Shaping a minibinder for a peptidoglycan endopeptidase

A surface made largely of loops poses a chemical problem: exposed backbone lies beside nonpolar side chains, and a partner must cover both while making up for the water it displaces. Our target, a peptidoglycan endopeptidase from Sphingorhabdus, presents such a site to a helical minibinder of 87 residues.

The target sequence: MQIRITPAVTRQQAKVAQTALDLLGVPFLLHGRSADAGLDCVGLAGLCLSAAGEDAAVPTDYRLRGQHSVRACAYFDERHFSRVSDGSVVAGDILLLEPGVRQIHLAVMTPKGAVHAHLGLGRVVATPLPLPWPTIAQWRLIGD

The starting binder: MSKEEKKKLFKYYVDMFELQMLMFPLDLENNKRQLKDYLEEVKENGESEEEVIEYLEKLRKHVVNYLKAFKKQTAELLEKMIEVLKQ

The two are predicted to dock like this:
Amino acid sequence: MQIRITPAVTRQQAKVAQTALDLLGVPFLLHGRSADAGLDCVGLAGLCLSAAGEDAAVPTDYRLRGQHSVRACAYFDERHFSRVSDGSVVAGDILLLEPGVRQIHLAVMTPKGAVHAHLGLGRVVATPLPLPWPTIAQWRLIGD
Amino acid sequence: MSKEEKKKLFKYYVDMFELQMLMFPLDLENNKRQLKDYLEEVKENGESEEEVIEYLEKLRKHVVNYLKAFKKQTAELLEKMIEVLKQ
């Protein structure tokens, strides 16, 4: 089944998606939080959310053990997001993925695909859906 | 679709196919590194054999699912290239 990405409905959703597209090609940097220095997946998500008026960082660590997905879910669940579970994908949606056992990854949905900071490639890329990693959760910004 | 739009769309799918081919070995190396790092962590923290077996079963499932997704996405990109040429 092919997953279509629906255009953003709100200005905030559009801002999240457009910021992600503007960051394509930014170098990967572990713990990177700015376009100038480089980004990891948390930094990418943080910049996109900050541009839309939300608080910046998801407080996660890249560790082999622990409850990183629980911490990420708590962050989004405590803010102006709603969980998406109906199979729809709207530009601006944030996907929490599991690229390895007990590891997390974050991607921002855009009309060009899933934008994410890829460690192996060393940069922010856009990848067609579906991504090859399981989806743990999906959030949509509730906004005006 | 104009000839120019058709050419751009075809090039887009070719680029996506090439991206997938670049990502594949890097993603597999990440899985290999994950196992190595986990086993070093076990050596230092002393997890039970049952915990290690559970991790390995999850890793096996993860790698198998990755390979299935890669196969499907690769085939779909080639199909889209063909569809563009038939338009």

All structures and binding effects here are computed predictions, not experimental findings. Each round mutates the parent sequence, the best design so far, and only an improvement replaces it.

Round 1 changes binder aspartate 27 to glutamate and glutamate 41 to arginine, both in the first helix. Asp27 hydrogen-bonds to target His118, and Glu41 forms a salt bridge with target Arg65. Predicted association is disfavored relative to the parent sequence. No reliable pose emerges, but a longer acid may overshoot the histidine, and two arginines may repel.

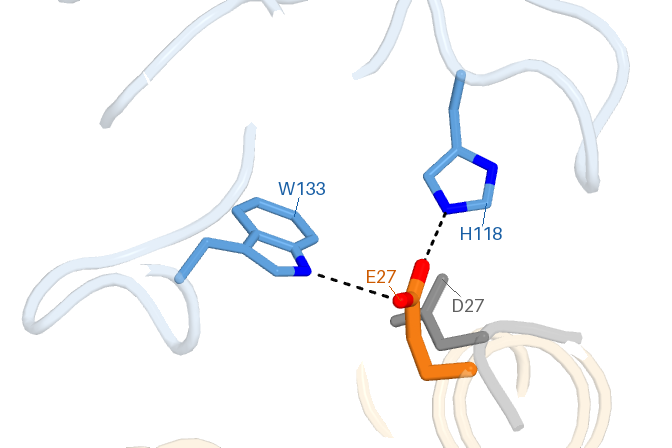
Aspartate 27 (gray) to glutamate (orange), with target His118 and Trp133 in blue. Each close-up shows one of several predicted models, with close polar atoms joined by dashes; the text goes by what most predictions agree on, which may be fewer bonds.

Round 2 changes leucine 26 to lysine and, in the second helix, glutamine 73 to threonine. Leu26 rests on target Gly120 and Leu121, while Gln73 grazes target Pro128 through Pro130. The modelled grip tightens, and both mutations are kept. Lys26 still meets Gly120, and Thr73 hydrogen-bonds to the Pro130 backbone. Binder His62 and Asn65 also gain bonds to target backbone, suggesting that the second helix sits better, though either mutation could be responsible.

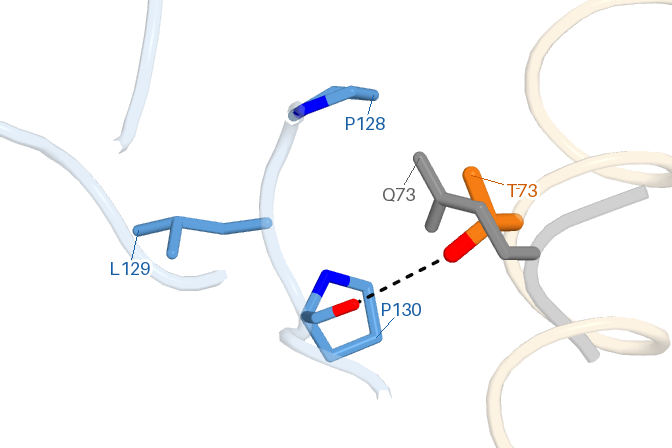
Glutamine 73 to threonine, beside target Pro128, Leu129 and Pro130.

In round 3 the binder is altered by glutamine 20 to proline and tyrosine 66 to phenylalanine. Gln20 touches target Pro128, and Tyr66 lies against target Pro132 and Trp133. The predicted grip is thereby loosened. Pro20 retains its contact, but Phe66 loses Trp133. That loss may matter, as may proline's tendency to disrupt a helix.

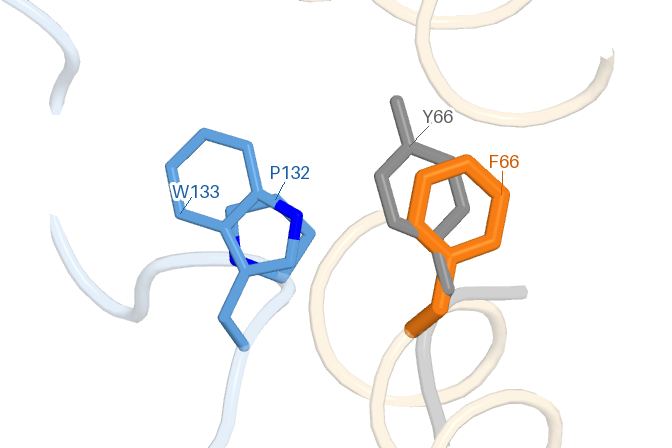
Tyrosine 66 to phenylalanine, near target Pro132 and Trp133.

Round 4 changes glutamate 41 to glutamine and leucine 59 to glutamine. Glu41 now lacks a steady partner, while Leu59, in the second helix, touches target Val101. Our model suggests that recognition is essentially unaffected, so the parent sequence stands. Gln41 brushes target Arg102 and Gln59 only grazes Val101, a loosening of contact that seems tolerable.

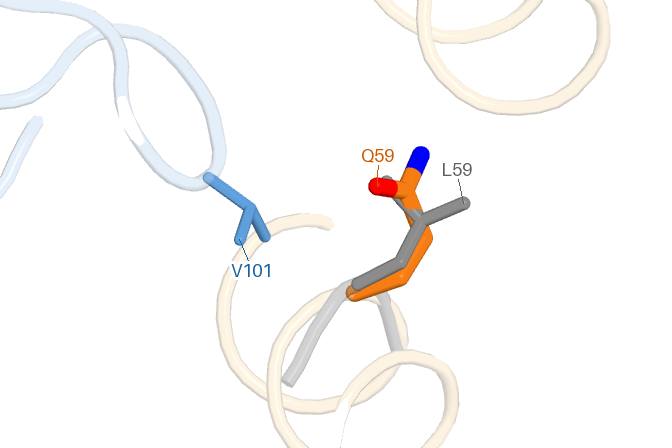
Leucine 59 to glutamine, beside target Val101.

Round 5 changes leucine 22 to isoleucine and glutamate 47 to glutamine. Leu22 skims target Leu121, and Glu47, in the binder's loop, has no lasting contact. Predicted association is on par with the parent sequence. Ile22 settles against Leu121 without evident benefit, and Gln47 stays free.

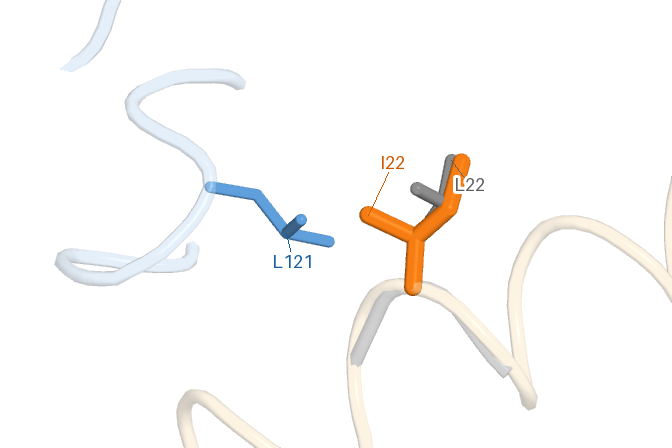
Leucine 22 to isoleucine, beside target Leu121.

Round 6 changes glutamine 34 to asparagine. This first-helix glutamine touches target Gly100 and hydrogen-bonds to the backbone of target Val101. The computed grip tightens, and the mutation is kept. Asn34 preserves the backbone bond while giving up the Gly100 contact. Being one methylene shorter, it may sacrifice less freedom of motion to make that bond.

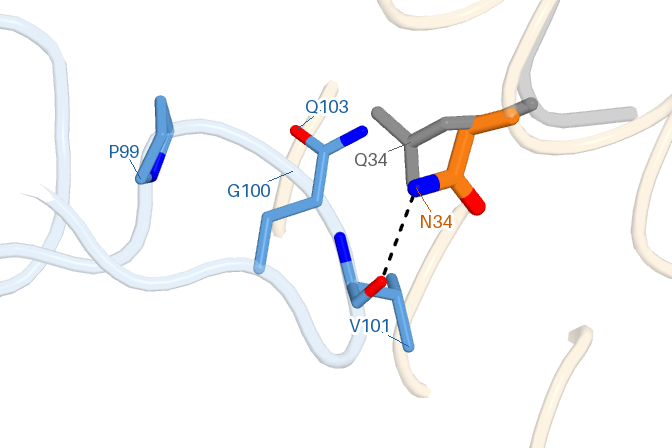
Glutamine 34 to asparagine, with target Pro99, Gly100, Val101 and Gln103.

In round 7 the binder is altered by tyrosine 55 to valine, where the second helix meets target Val101. Its predicted grip stays about as it was, and tyrosine remains. Val55 still reaches Val101, while binder Asp37 and Lys58 gain salt bridges to target Arg65 and Glu98, respectively. These may offset the smaller side chain.

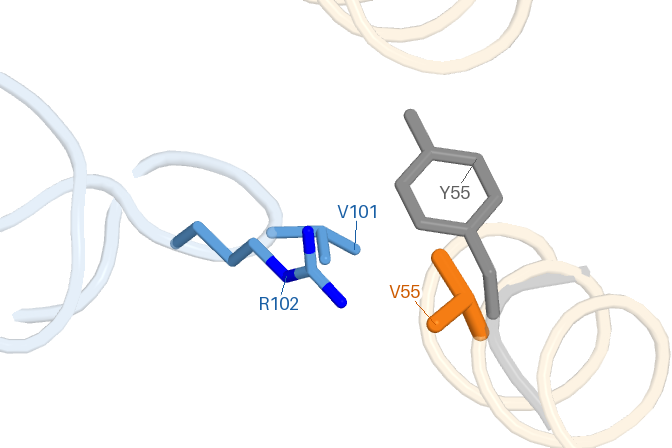
Tyrosine 55 to valine, near target Val101 and Arg102.

Round 8 changes lysine 26 to glutamate and asparagine 34 to methionine. Lys26 touches target Gly120, and Asn34 bonds to the target's Val101 backbone. Our model suggests that the pair greatly hinders recognition. Glu26 still meets Gly120, and Met34 lies against target Gly100 and Gln103 without the hydrogen bond. Leaving that backbone unsatisfied is a plausible cost, though the charge reversal may contribute.

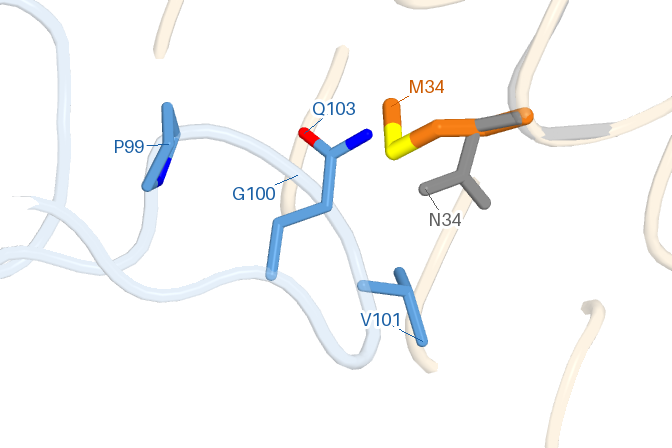
Asparagine 34 to methionine, with target Pro99, Gly100, Val101 and Gln103.

Round 9 changes glutamate 41 to aspartate and glutamate 76 to leucine. Glu41 currently pairs with target Arg102, while Glu76, in the second helix, has no steady partner. Computed association is level with the parent sequence. Asp41 pairs with target Arg65 instead, and Leu76 touches target Gln2. Trading one salt bridge for another apparently gains little.

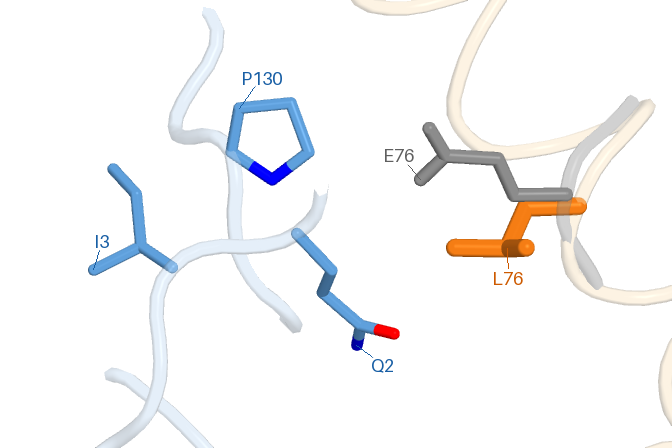
Glutamate 76 to leucine, near target Gln2, Ile3 and Pro130.

Round 10 changes methionine 23 to glutamine and tyrosine 55 to phenylalanine. Met23, in the first helix, sits among target His118, Leu121 and Trp133, and Tyr55 touches target Val101. The predicted grip tightens, and both mutations are kept. Gln23 loses Trp133 but retains the other contacts and hydrogen-bonds to target Thr127, while Phe55 stays on Val101. The new bond is an attractive explanation, although its effect is not isolated.

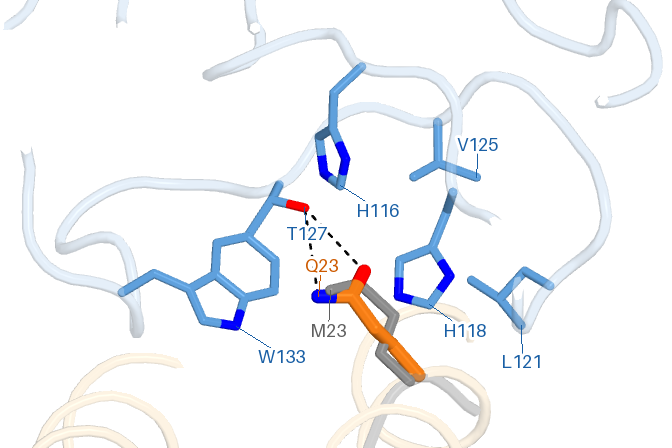
Methionine 23 to glutamine, among target His118, Leu121, Thr127 and Trp133.

In round 11 the binder is altered by asparagine 31 to tyrosine and lysine 72 to isoleucine. Asn31 scarcely reaches target Pro99, and Lys72 leans on target Pro130. The modelled grip is tightened, and both join the parent sequence. Tyr31 hydrogen-bonds to the Pro99 backbone, while Ile72 meets Pro130, now accompanied by binder Ala69 and Thr73. Longer reach from one helix and better nonpolar cover from the other may both help.

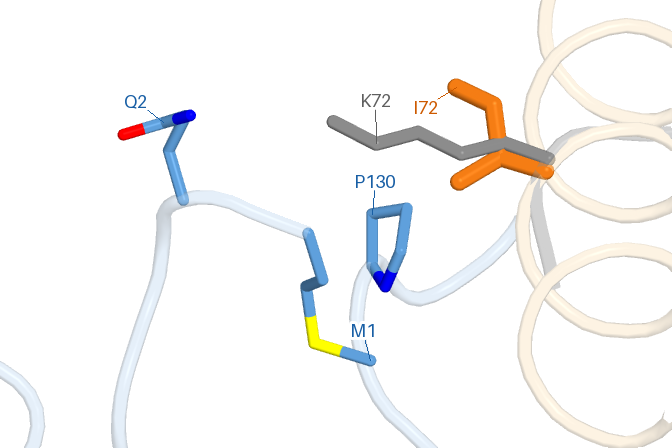
Lysine 72 to isoleucine, near target Met1, Gln2 and Pro130.

Round 12 changes aspartate 27 to serine and alanine 69 to histidine. Asp27 bonds to target His118, and Ala69 fits against target Pro130 and Pro132. Our model suggests that recognition suffers severely. Ser27 loses the bond. His69 adds a bond to the Pro130 backbone and touches target Leu131, yet binder Tyr12, Leu19 and Gln20 lose their contacts. Serine may be too short, and the bulky histidine may pry the first helix away.

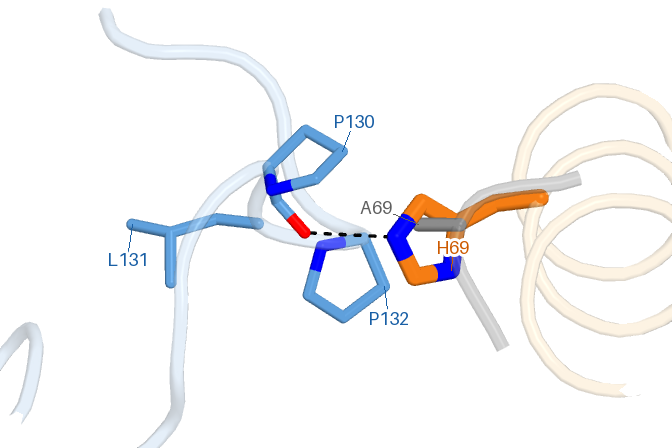
Alanine 69 to histidine, against target Pro130, Leu131 and Pro132.

Round 13 changes tyrosine 66 to phenylalanine and threonine 73 to leucine. Tyr66 covers target Pro132 and Trp133, and Thr73 now rests on target Pro128 and Pro130. The predicted grip loosens sharply. Phe66 again loses Trp133, and Leu73 loses Pro130. The repetition suggests that tyrosine's hydroxyl matters, although phenylalanine is accompanied by another mutation both times.

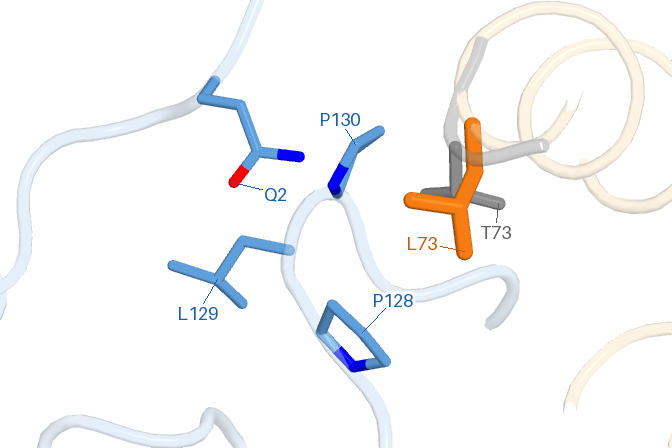
Threonine 73 to leucine, near target Gln2, Pro128, Leu129 and Pro130.

Round 14 changes lysine 26 to alanine and glutamate 76 to phenylalanine. Lys26 touches target Gly120, and Glu76 now hydrogen-bonds to the backbone of target Met1. The variant's computed grip loosens. Ala26 touches Gly120 and target Leu121, while Phe76 exchanges the bond for contact with target Gln2. Losing either lysine's charge or that bond could be responsible.

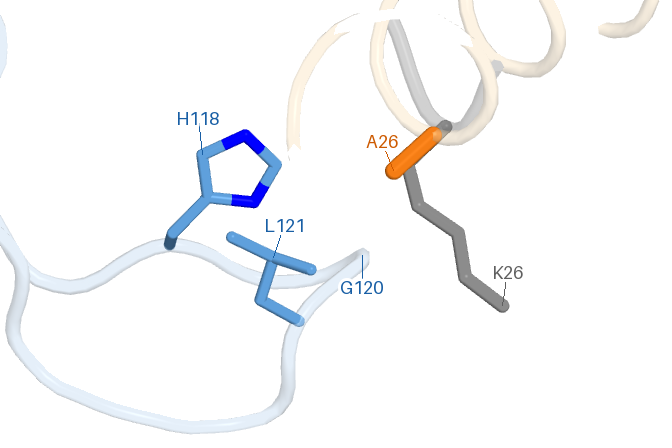
Lysine 26 to alanine, near target His118, Gly120 and Leu121.

In round 15 the binder is altered by aspartate 27 to threonine and tyrosine 66 to glutamate. Asp27 engages target His118, and Tyr66 covers target Pro132 and Trp133. The predicted grip is greatly loosened. Thr27 loses His118, and binder Tyr31 loses its backbone bond. Glu66 touches Pro132 and hydrogen-bonds to Trp133, but is probably a poor substitute for a ring.

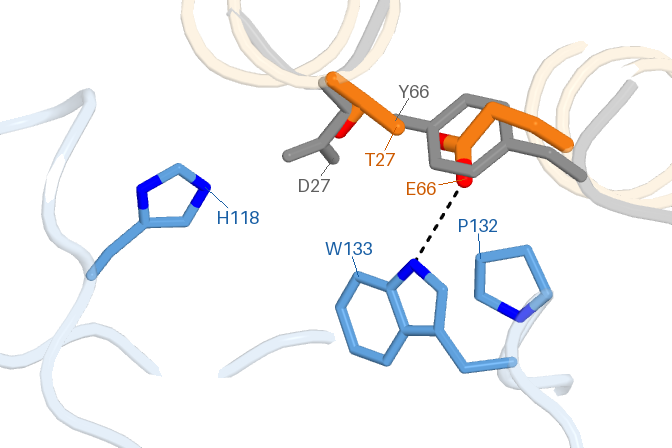
Tyrosine 66 to glutamate and aspartate 27 to threonine, with target His118, Pro132 and Trp133.

Round 16 changes only glutamate 76 to asparagine, replacing the partner of the target's Met1 backbone. Our model suggests little effect on recognition, so glutamate stays. Asn76 touches target Gln2 instead. The Met1 bond thus seems dispensable, which points toward the lost lysine or the bulky phenylalanine in round 14.

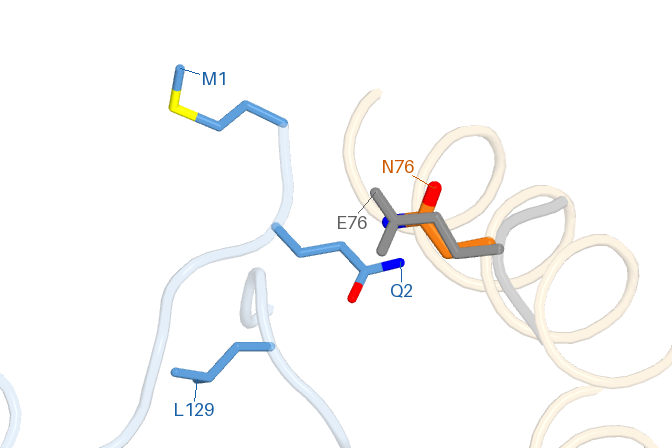
Glutamate 76 to asparagine, near target Met1, Gln2 and Leu129.

Round 17 changes glutamate 47 to aspartate and leucine 59 to methionine. Glu47 brushes target Arg102, and Leu59 rests on target Val101. Predicted association is on par with the parent sequence, which is retained. Asp47 has no steady contact, and Met59 seems to cover Val101 much as leucine does.

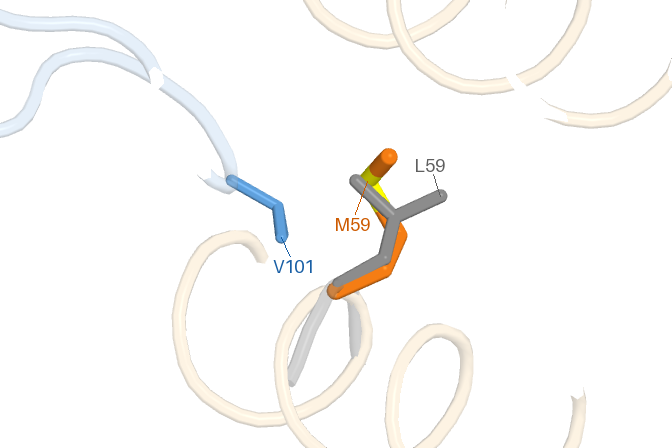
Leucine 59 to methionine, beside target Val101.

Round 18 changes leucine 22 to asparagine and phenylalanine 55 to valine. Leu22 lightly touches target Leu121 and Arg123, and Phe55 lies on target Val101. The modelled grip loosens dramatically. No dependable pose emerges, so contacts cannot explain the result. Since valine is tolerated in round 7, suspicion falls on asparagine, a poor helix former, although the parent sequence has since changed.

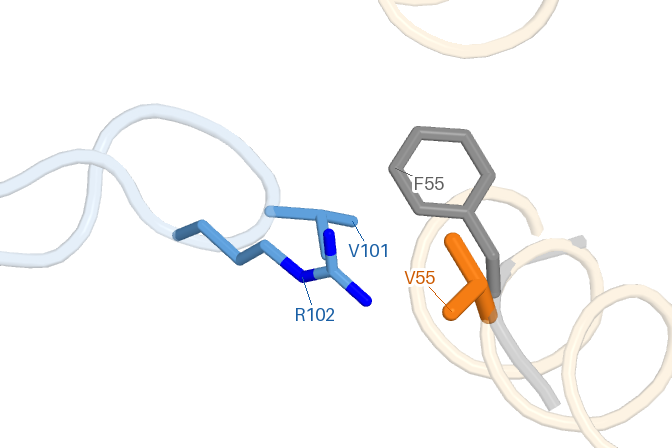
Phenylalanine 55 to valine, laid onto the parent sequence's pose, near target Val101 and Arg102.

The best design overall comes from round 11, with a confidently modelled interface and far better predicted binding than the start. It carries Gln23, Lys26, Tyr31, Asn34, Phe55, Ile72 and Thr73.

Its sequence: MSKEEKKKLFKYYVDMFELQMLQFPKDLENYKRNLKDYLEEVKENGESEEEVIEFLEKLRKHVVNYLKAFKITTAELLEKMIEVLKQ

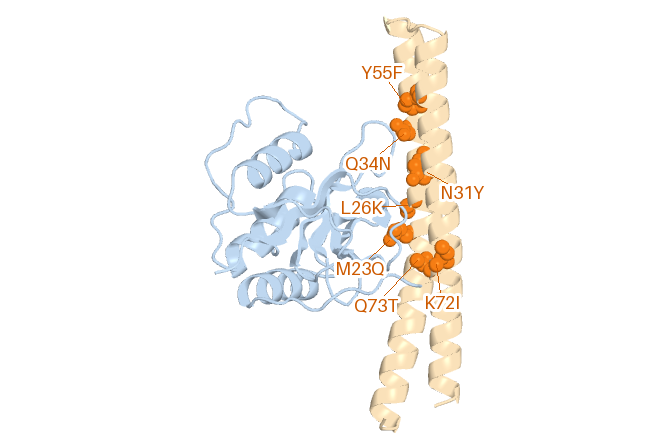
The final complex, with the target pale blue, the binder pale orange and the mutated side chains as orange spheres.

Along the binder's first helix, the predictions favor polar groups with suitable reach: Gln23 for target Thr127, Asp27 for target His118, and Tyr31 and Asn34 for the target backbone at Pro99 and Val101, with Lys26 beside target Gly120. Only the benefit of Asn34 is isolated by a single mutation. Along the second helix, they favor nonpolar cover for target Val101 from positions 55 and 59, tyrosine at 66 against target Pro132 and Trp133, and small Ala69, nonpolar Ile72 and compact Thr73 around target Pro130. Binder positions 41, 47, 59 and 76 tolerate some variety.

Judging from paired mutations, the predictions disfavor replacing Asp27 or Tyr66, enlarging positions 69 or 73, removing the positive charge at 26 or the hydrogen bond at 34, and placing proline at 20 or asparagine at 22. In the models, this target prefers side chains sized to meet its exposed backbone and cover its prolines without crowding them.